A binder for this site on the regulatory protein RecX from Thermoanaerobaculum has to cover nonpolar side chains while accommodating the charges around them. The surface is mostly helical and mixes tryptophan, leucine and valine with arginine, lysine and glutamate. The design considered here is a 79-residue minibinder that meets it with its first and third helices. All structures and binding outcomes are computed, and none has been checked by experiment.

Target sequence: MGPKKAKTAHTVALELLNRRALSEDELRKKLLKRGFGSKEVEQELSRLRRAGLVSDLELARMVVRSKLQTGHGRWALRVALRQRGIDVKVSERVLAELAPEDEDGALSRALEKALRRYEGEEASLRRQKVVRYLLGRGFGLAAALRATEFLGGELDEEALVEPGNPEDVS

Starting binder: DEDDFIDWEIFEKEVMEFIDALAKFKGILSKEDIKEIKKLAKKELEKFKKTFSSKYYSDDVFDNILYVVRRVFKKFRKK

Folding the sequences together gives this model.
Amino acid sequence: MGPKKAKTAHTVALELLNRRALSEDELRKKLLKRGFGSKEVEQELSRLRRAGLVSDLELARMVVRSKLQTGHGRWALRVALRQRGIDVKVSERVLAELAPEDEDGALSRALEKALRRYEGEEASLRRQKVVRYLLGRGFGLAAALRATEFLGGELDEEALVEPGNPEDVS
Amino acid sequence: DEDDFIDWEIFEKEVMEFIDALAKFKGILSKEDIKEIKKLAKKELEKFKKTFSSKYYSDDVFDNILYVVRRVFKKFRKK
Repeated sequence: MGPKKAKTAHTVALELLNRRALSEDELRKKLLKRGFGSKEVEQELSRLRRAGLVSDLELARMVVRSKLQTGHGRWALRVALRQRGIDVKVSERVLAELAPEDEDGALSRALEKALRRYEGEEASLRRQKVVRYLLGRGFGLAAALRATEFLGGELDEEALVEPGNPEDVS
Repeated sequence: DEDDFIDWEIFEKEVMEFIDALAKFKGILSKEDIKEIKKLAKKELEKFKKTFSSKYYSDDVFDNILYVVRRVFKKFRKK
């Protein structure tokens, strides 16, 4: 029976990063949960950051690309980045990199989904529901109103700002 | 320390832009009404800041924007 080595924080961190891209905060939490001491964890995070093996900036870019592809606007991007443990400075830096064409593409994709979802709706209500869908996807009201002009119809401001059932917006 | 994931300046800007878009869409609000609505919005934003810590409100930023906007228009309509 030969000697057994306990895995180091370094080895565990590399295994975790191999399975999924993680923020520093996410990796910290996972290492602490595995029982590594806080000083050892912070030393390992610093080492990995300097080596370029963990990067909140690169993770933020990946998250933003994914969310834009699935039709999300800036507010949804900010929420997604925060949920991944990325701080506001990194988040706003990545959001500042967005070209208008990227955001317009995401809006078009979201609009196509909303139009299909509410295809059978009565015309006077359809625009309202599409606008609310776009707002729930994180687009601004001005952009949602412009994107839905072709539908016509009146919008009730109370319906736009009324607290909706969260299940209706996903 | 870092208790707030969202820059308050950005949050305030988004609330004001939402109000601007809604006011322009209605089209019937006077210039004076828009000024009053924005004055109410500044008051509600200050109340919101004092009432909520970053940990309390941070999970759904869009719902927080709608909460502030709803209160502003509700108070404006009572006049």

The first step is R77K, in the binder's third helix, and the variant is predicted to bind about as strongly as the starting design. Lysine keeps the salt bridge to the target's E158, though arginine's packing against that residue is lost, as is the contact between binder L22 and target E157. Either positive side chain seems to serve. The starting design remains the running best.

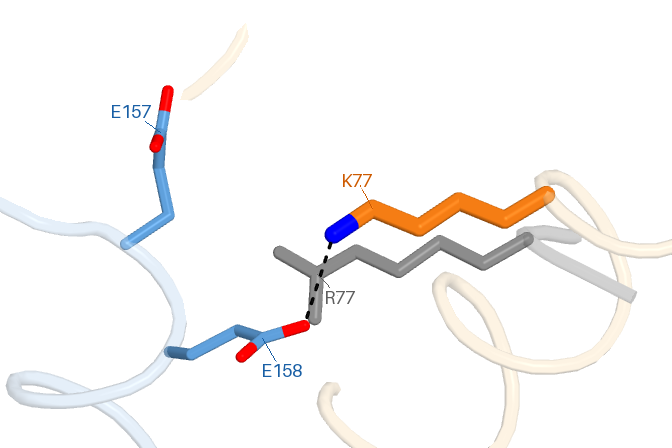
R77K beside target E157 and E158, with the old side chain in gray, the new one in orange and the target's residues in blue. Only one of the repeated predictions is pictured each time, with dashes for its possible hydrogen bonds; the text follows the consensus of the predictions, so the two can differ.

Next comes D7E, in the first helix. In silico, its affinity improves over the running best. Aspartate only grazes the target's V88, whereas glutamate rests against it and forms a salt bridge with target R82. The extra methylene plausibly gives the same charge the reach it needs. Nearby, binder E2 gains a salt bridge to target K89, and binder I6 packs against that lysine. D7E is carried forward.

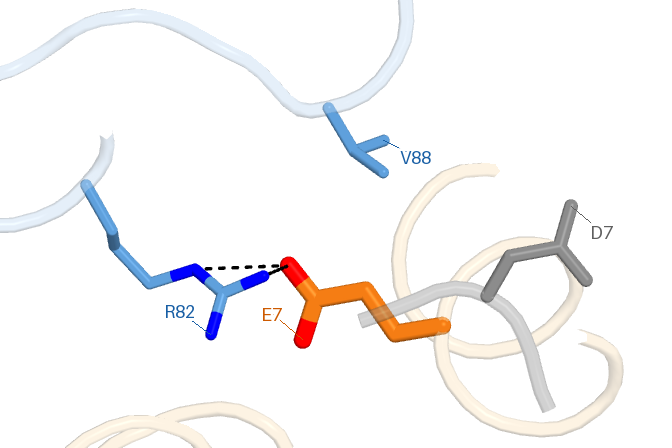
D7E with target R82 and V88.

The L22H variant, altered farther along the first helix, shows greatly reduced binding in the prediction. Leucine lies against the target's L141 and E157, but with histidine the binder cannot be placed reliably. A polar, flat ring may be a poor substitute for a branched hydrocarbon beside L141. Leucine stays.

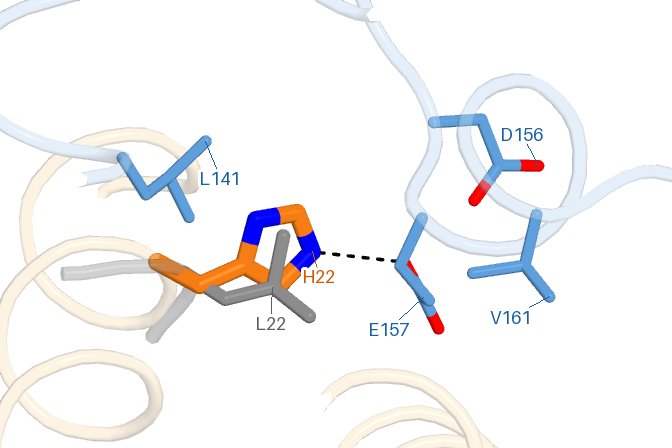
L22H with target L141, D156, E157 and V161.

For D3P in the first helix together with V61I in the third, the model expects binding to hold. Proline only brushes target V88, which aspartate lay against, while isoleucine meets target W75 as valine does. The hydrogen bond from binder E14 to W75 disappears. The pair is tolerated but not kept.

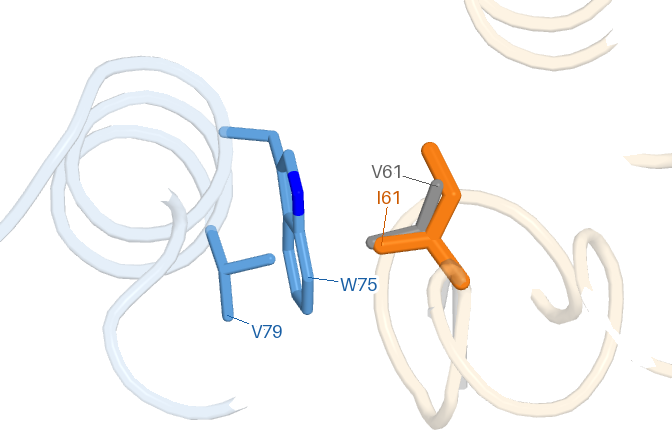
V61I with target W75 and V79.

The following step, E14L in the first helix, is computed to give much weaker binding. In the running best, this glutamate lies against the target's W75, hydrogen-bonds to it and forms a salt bridge with target R78. Leucine can supply neither polar interaction, which may be why no dependable complex emerges. The change is discarded.

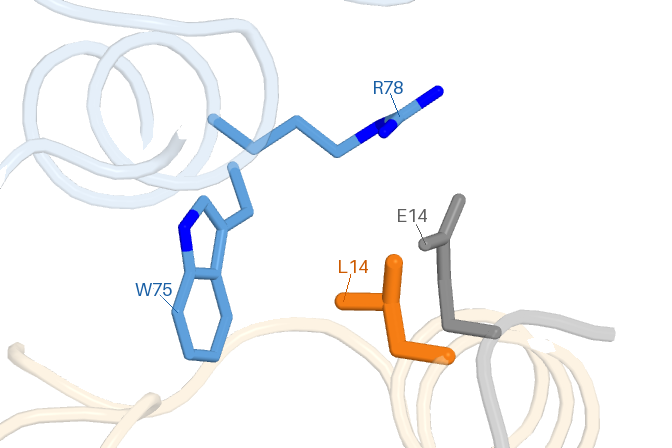
E14L with target W75 and R78.

After F18L, one helical turn farther on, predicted binding is far worse than that of the running best. Phenylalanine spans a nonpolar patch made of the target's L135, L141 and V161, and with leucine the binding arrangement becomes uncertain. Hydrophobicity alone appears insufficient, perhaps because it takes a broad ring to cover the patch. F18 is retained.

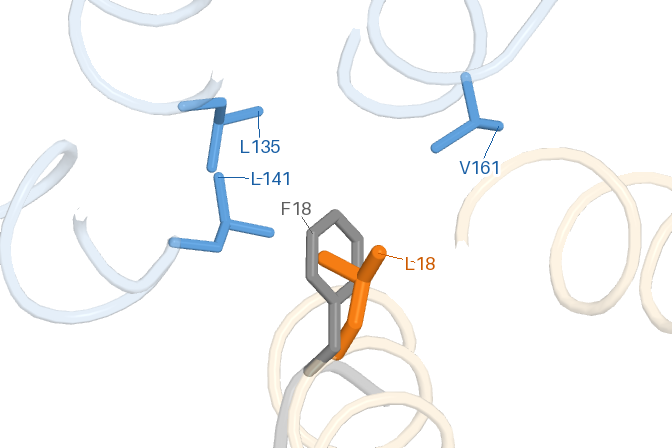
F18L with target L135, L141 and V161.

The V61P variant is predicted to bind less strongly. Proline keeps valine's contact with target W75 and adds target V79, so lost packing is not the evident cause. It lacks a backbone amide hydrogen and restricts the chain's geometry, which could disturb the beginning of the third helix. Binder D3 also comes close to the like charge of target D87. Valine stays.

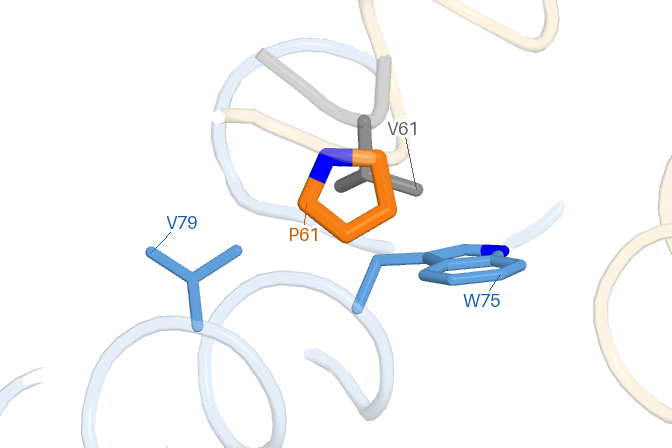
V61P with target W75 and V79.

The next step combines E14M with R70K in the third helix, and affinity in silico declines relative to the running best. Methionine still touches target W75 but gives up the hydrogen bond and the salt bridge to R78. Lysine stays against target V161 and gains a salt bridge to E162, while losing arginine's hydrogen bond to the V161 backbone and its contact with P163. Either change could contribute, and neither is kept.

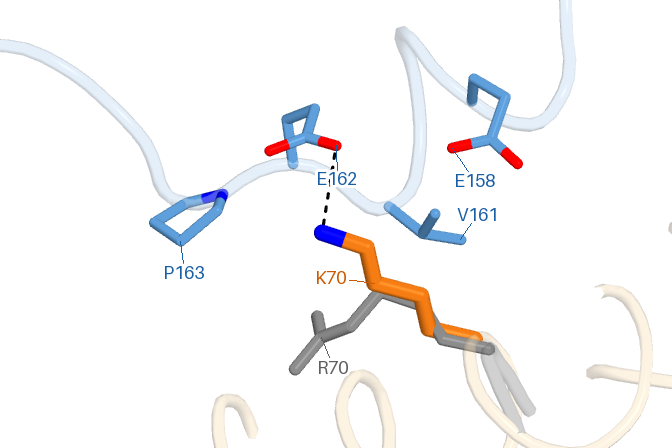
R70K with target E158, V161, E162 and P163.

With K26F in the first helix and L66R in the third, the modelled variant shows unchanged binding. Phenylalanine trades lysine's salt bridge to target E157 for packing along L155, D156, E157 and L160. Arginine preserves leucine's contact with target V161 but brings a positive charge near target R132, and binder L22 loses touch with E157. A gain and a penalty may cancel, though the pair cannot establish that. The running best stands.

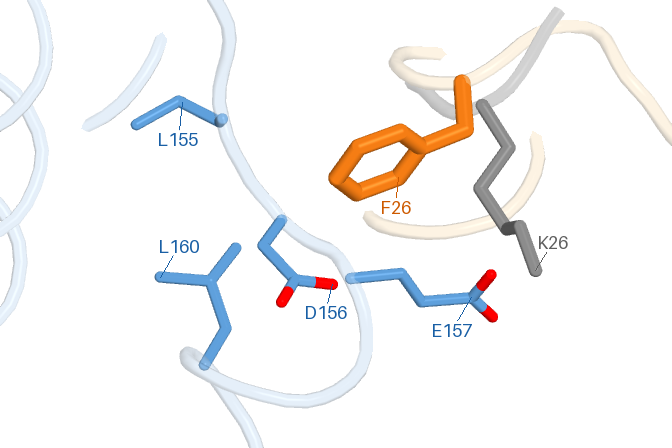
K26F with target L155, D156, E157 and L160.

For E14M alone, the model expects binding to fall steeply. Glutamate's interactions with target W75 and R78 give way to a complex too uncertain to interpret. Methionine, like leucine, lacks the carboxylate, which suggests that this group matters. The contacts do not explain why the same change fares less badly alongside R70K. E14 remains.

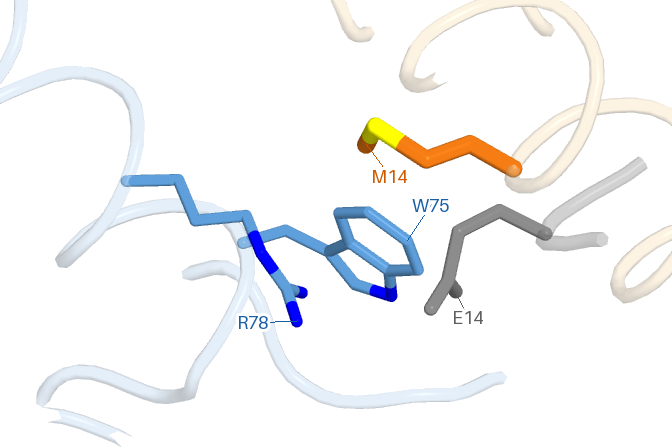
E14M with target W75 and R78.

For F25Y, in the first helix, the computed result is tighter binding. Tyrosine retains phenylalanine's contacts with the target's L145 and L155, extends to E157 and hydrogen-bonds to the L155 backbone. The added hydroxyl likely helps by finding a polar partner in this target loop while the ring stays in service. Elsewhere, binder D59 gains a hydrogen bond to target Q83. F25Y joins D7E in the running best.

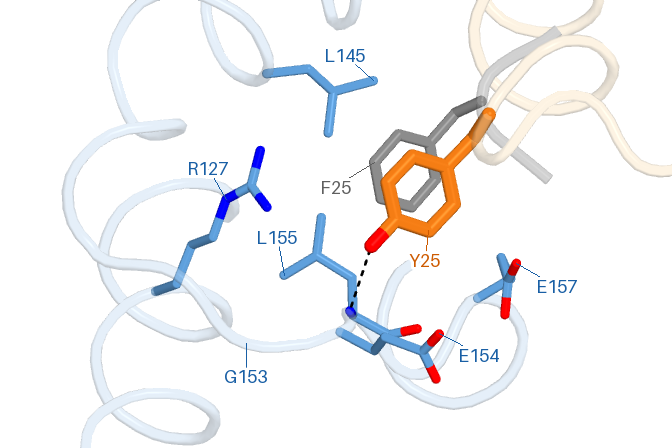
F25Y with target R127, L145, G153, E154, L155 and E157.

After D59P and D60E, both in the loop before the third helix, predicted binding is on par with that of the running best. Proline loses the hydrogen bond to target Q83 and only skims that residue and V79. Position 60 has no lasting contact with the target in either form. Binder F11 and R77 gain packing against target W75 and E158, respectively, which may offset the loss. The pair is set aside.

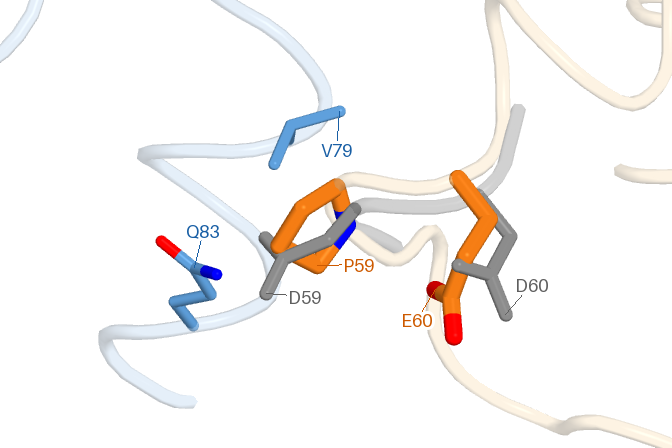
D59P and D60E with target V79 and Q83.

The variant combining S58N in that loop with F62L in the third helix is expected to bind more strongly. Asparagine, like serine, makes only glancing contact with target V79, and leucine meets the same target residues as phenylalanine, W75 and L135. Leucine may fit more comfortably, but the contacts do not explain the gain, and neither change can be credited alone. Both are carried forward.

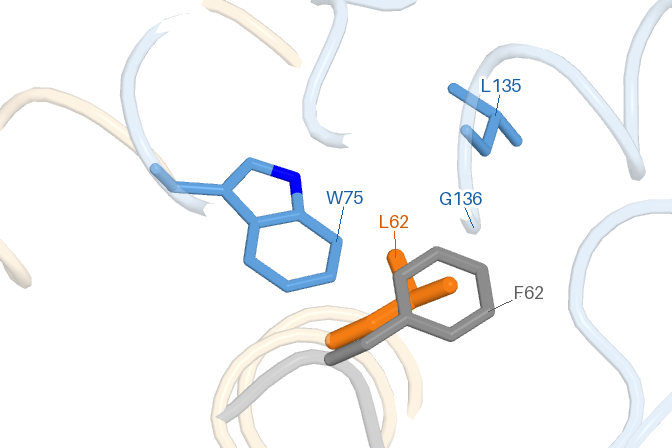
F62L with target W75, L135 and G136.

When I10V in the first helix is paired with D59P, affinity in silico drops below that of the running best. The shorter valine keeps contact with target R78 but exchanges E92 for W75, and proline loses its hold on target Q83. Binder K26 gains a salt bridge to target E154, while binder F18 parts from target V161. The earlier tolerance of D59P casts suspicion on I10V, although that was in a different setting. Neither is adopted.

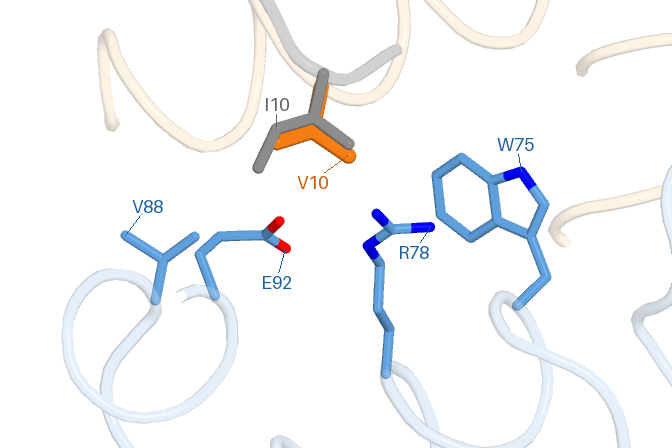
I10V with target W75, R78, V88 and E92.

The L62M and R77N variant, with both changes in the third helix, shows sharply reduced binding in the calculation. Methionine leaves target W75 and scarcely reaches L135, while the short, neutral asparagine loses the salt bridge to target E158. Binder E14 gains packing against W75, apparently too little to compensate. The loss cannot be divided between the changes, and both are dropped.

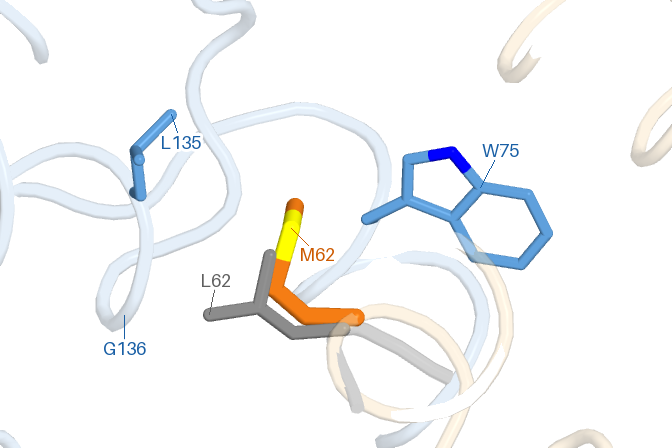
L62M with target W75, L135 and G136.

The overall best design carries D7E, F25Y, S58N and F62L. It is predicted to bind far better than the starting design, with a confidently modelled interface.

Final binder: DEDDFIEWEIFEKEVMEFIDALAKYKGILSKEDIKEIKKLAKKELEKFKKTFSSKYYNDDVLDNILYVVRRVFKKFRKK

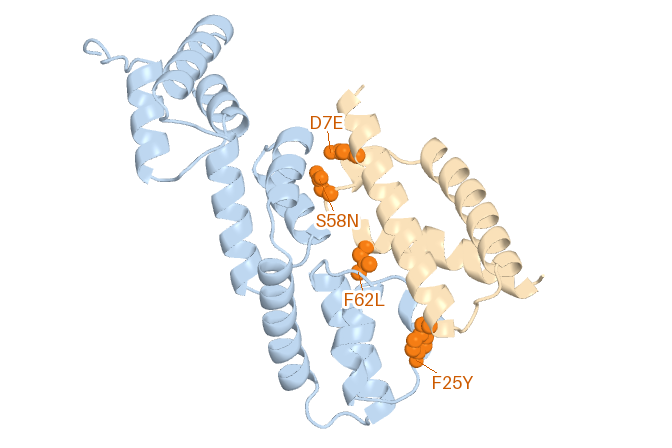
The final complex, with the target in pale blue, the binder in pale orange and the side chains that differ from the start as orange spheres.

For this target, the predictions favor a nonpolar center in the binder's first helix: phenylalanine at 18 over target L135, L141 and V161, and leucine at 22 beside L141. Tyrosine at 25 adds a hydrogen bond to the target's backbone. Near target W75, valine or isoleucine serves at binder position 61, and leucine at 62 is favored in company with N58.

Around that center, the predictions favor charges long enough to reach their partners: glutamate at binder position 7 for target R82, and arginine or lysine at 77 for target E158. Glutamate at 14 is also worth keeping, even though it makes no steady target contact in the final model. The single changes to avoid are leucine or methionine at 14, leucine at 18, histidine at 22 and proline at 61. Shortening I10, replacing R70, introducing M62 and removing the charge at 77 call for caution, though each is seen only within an unfavorable pair.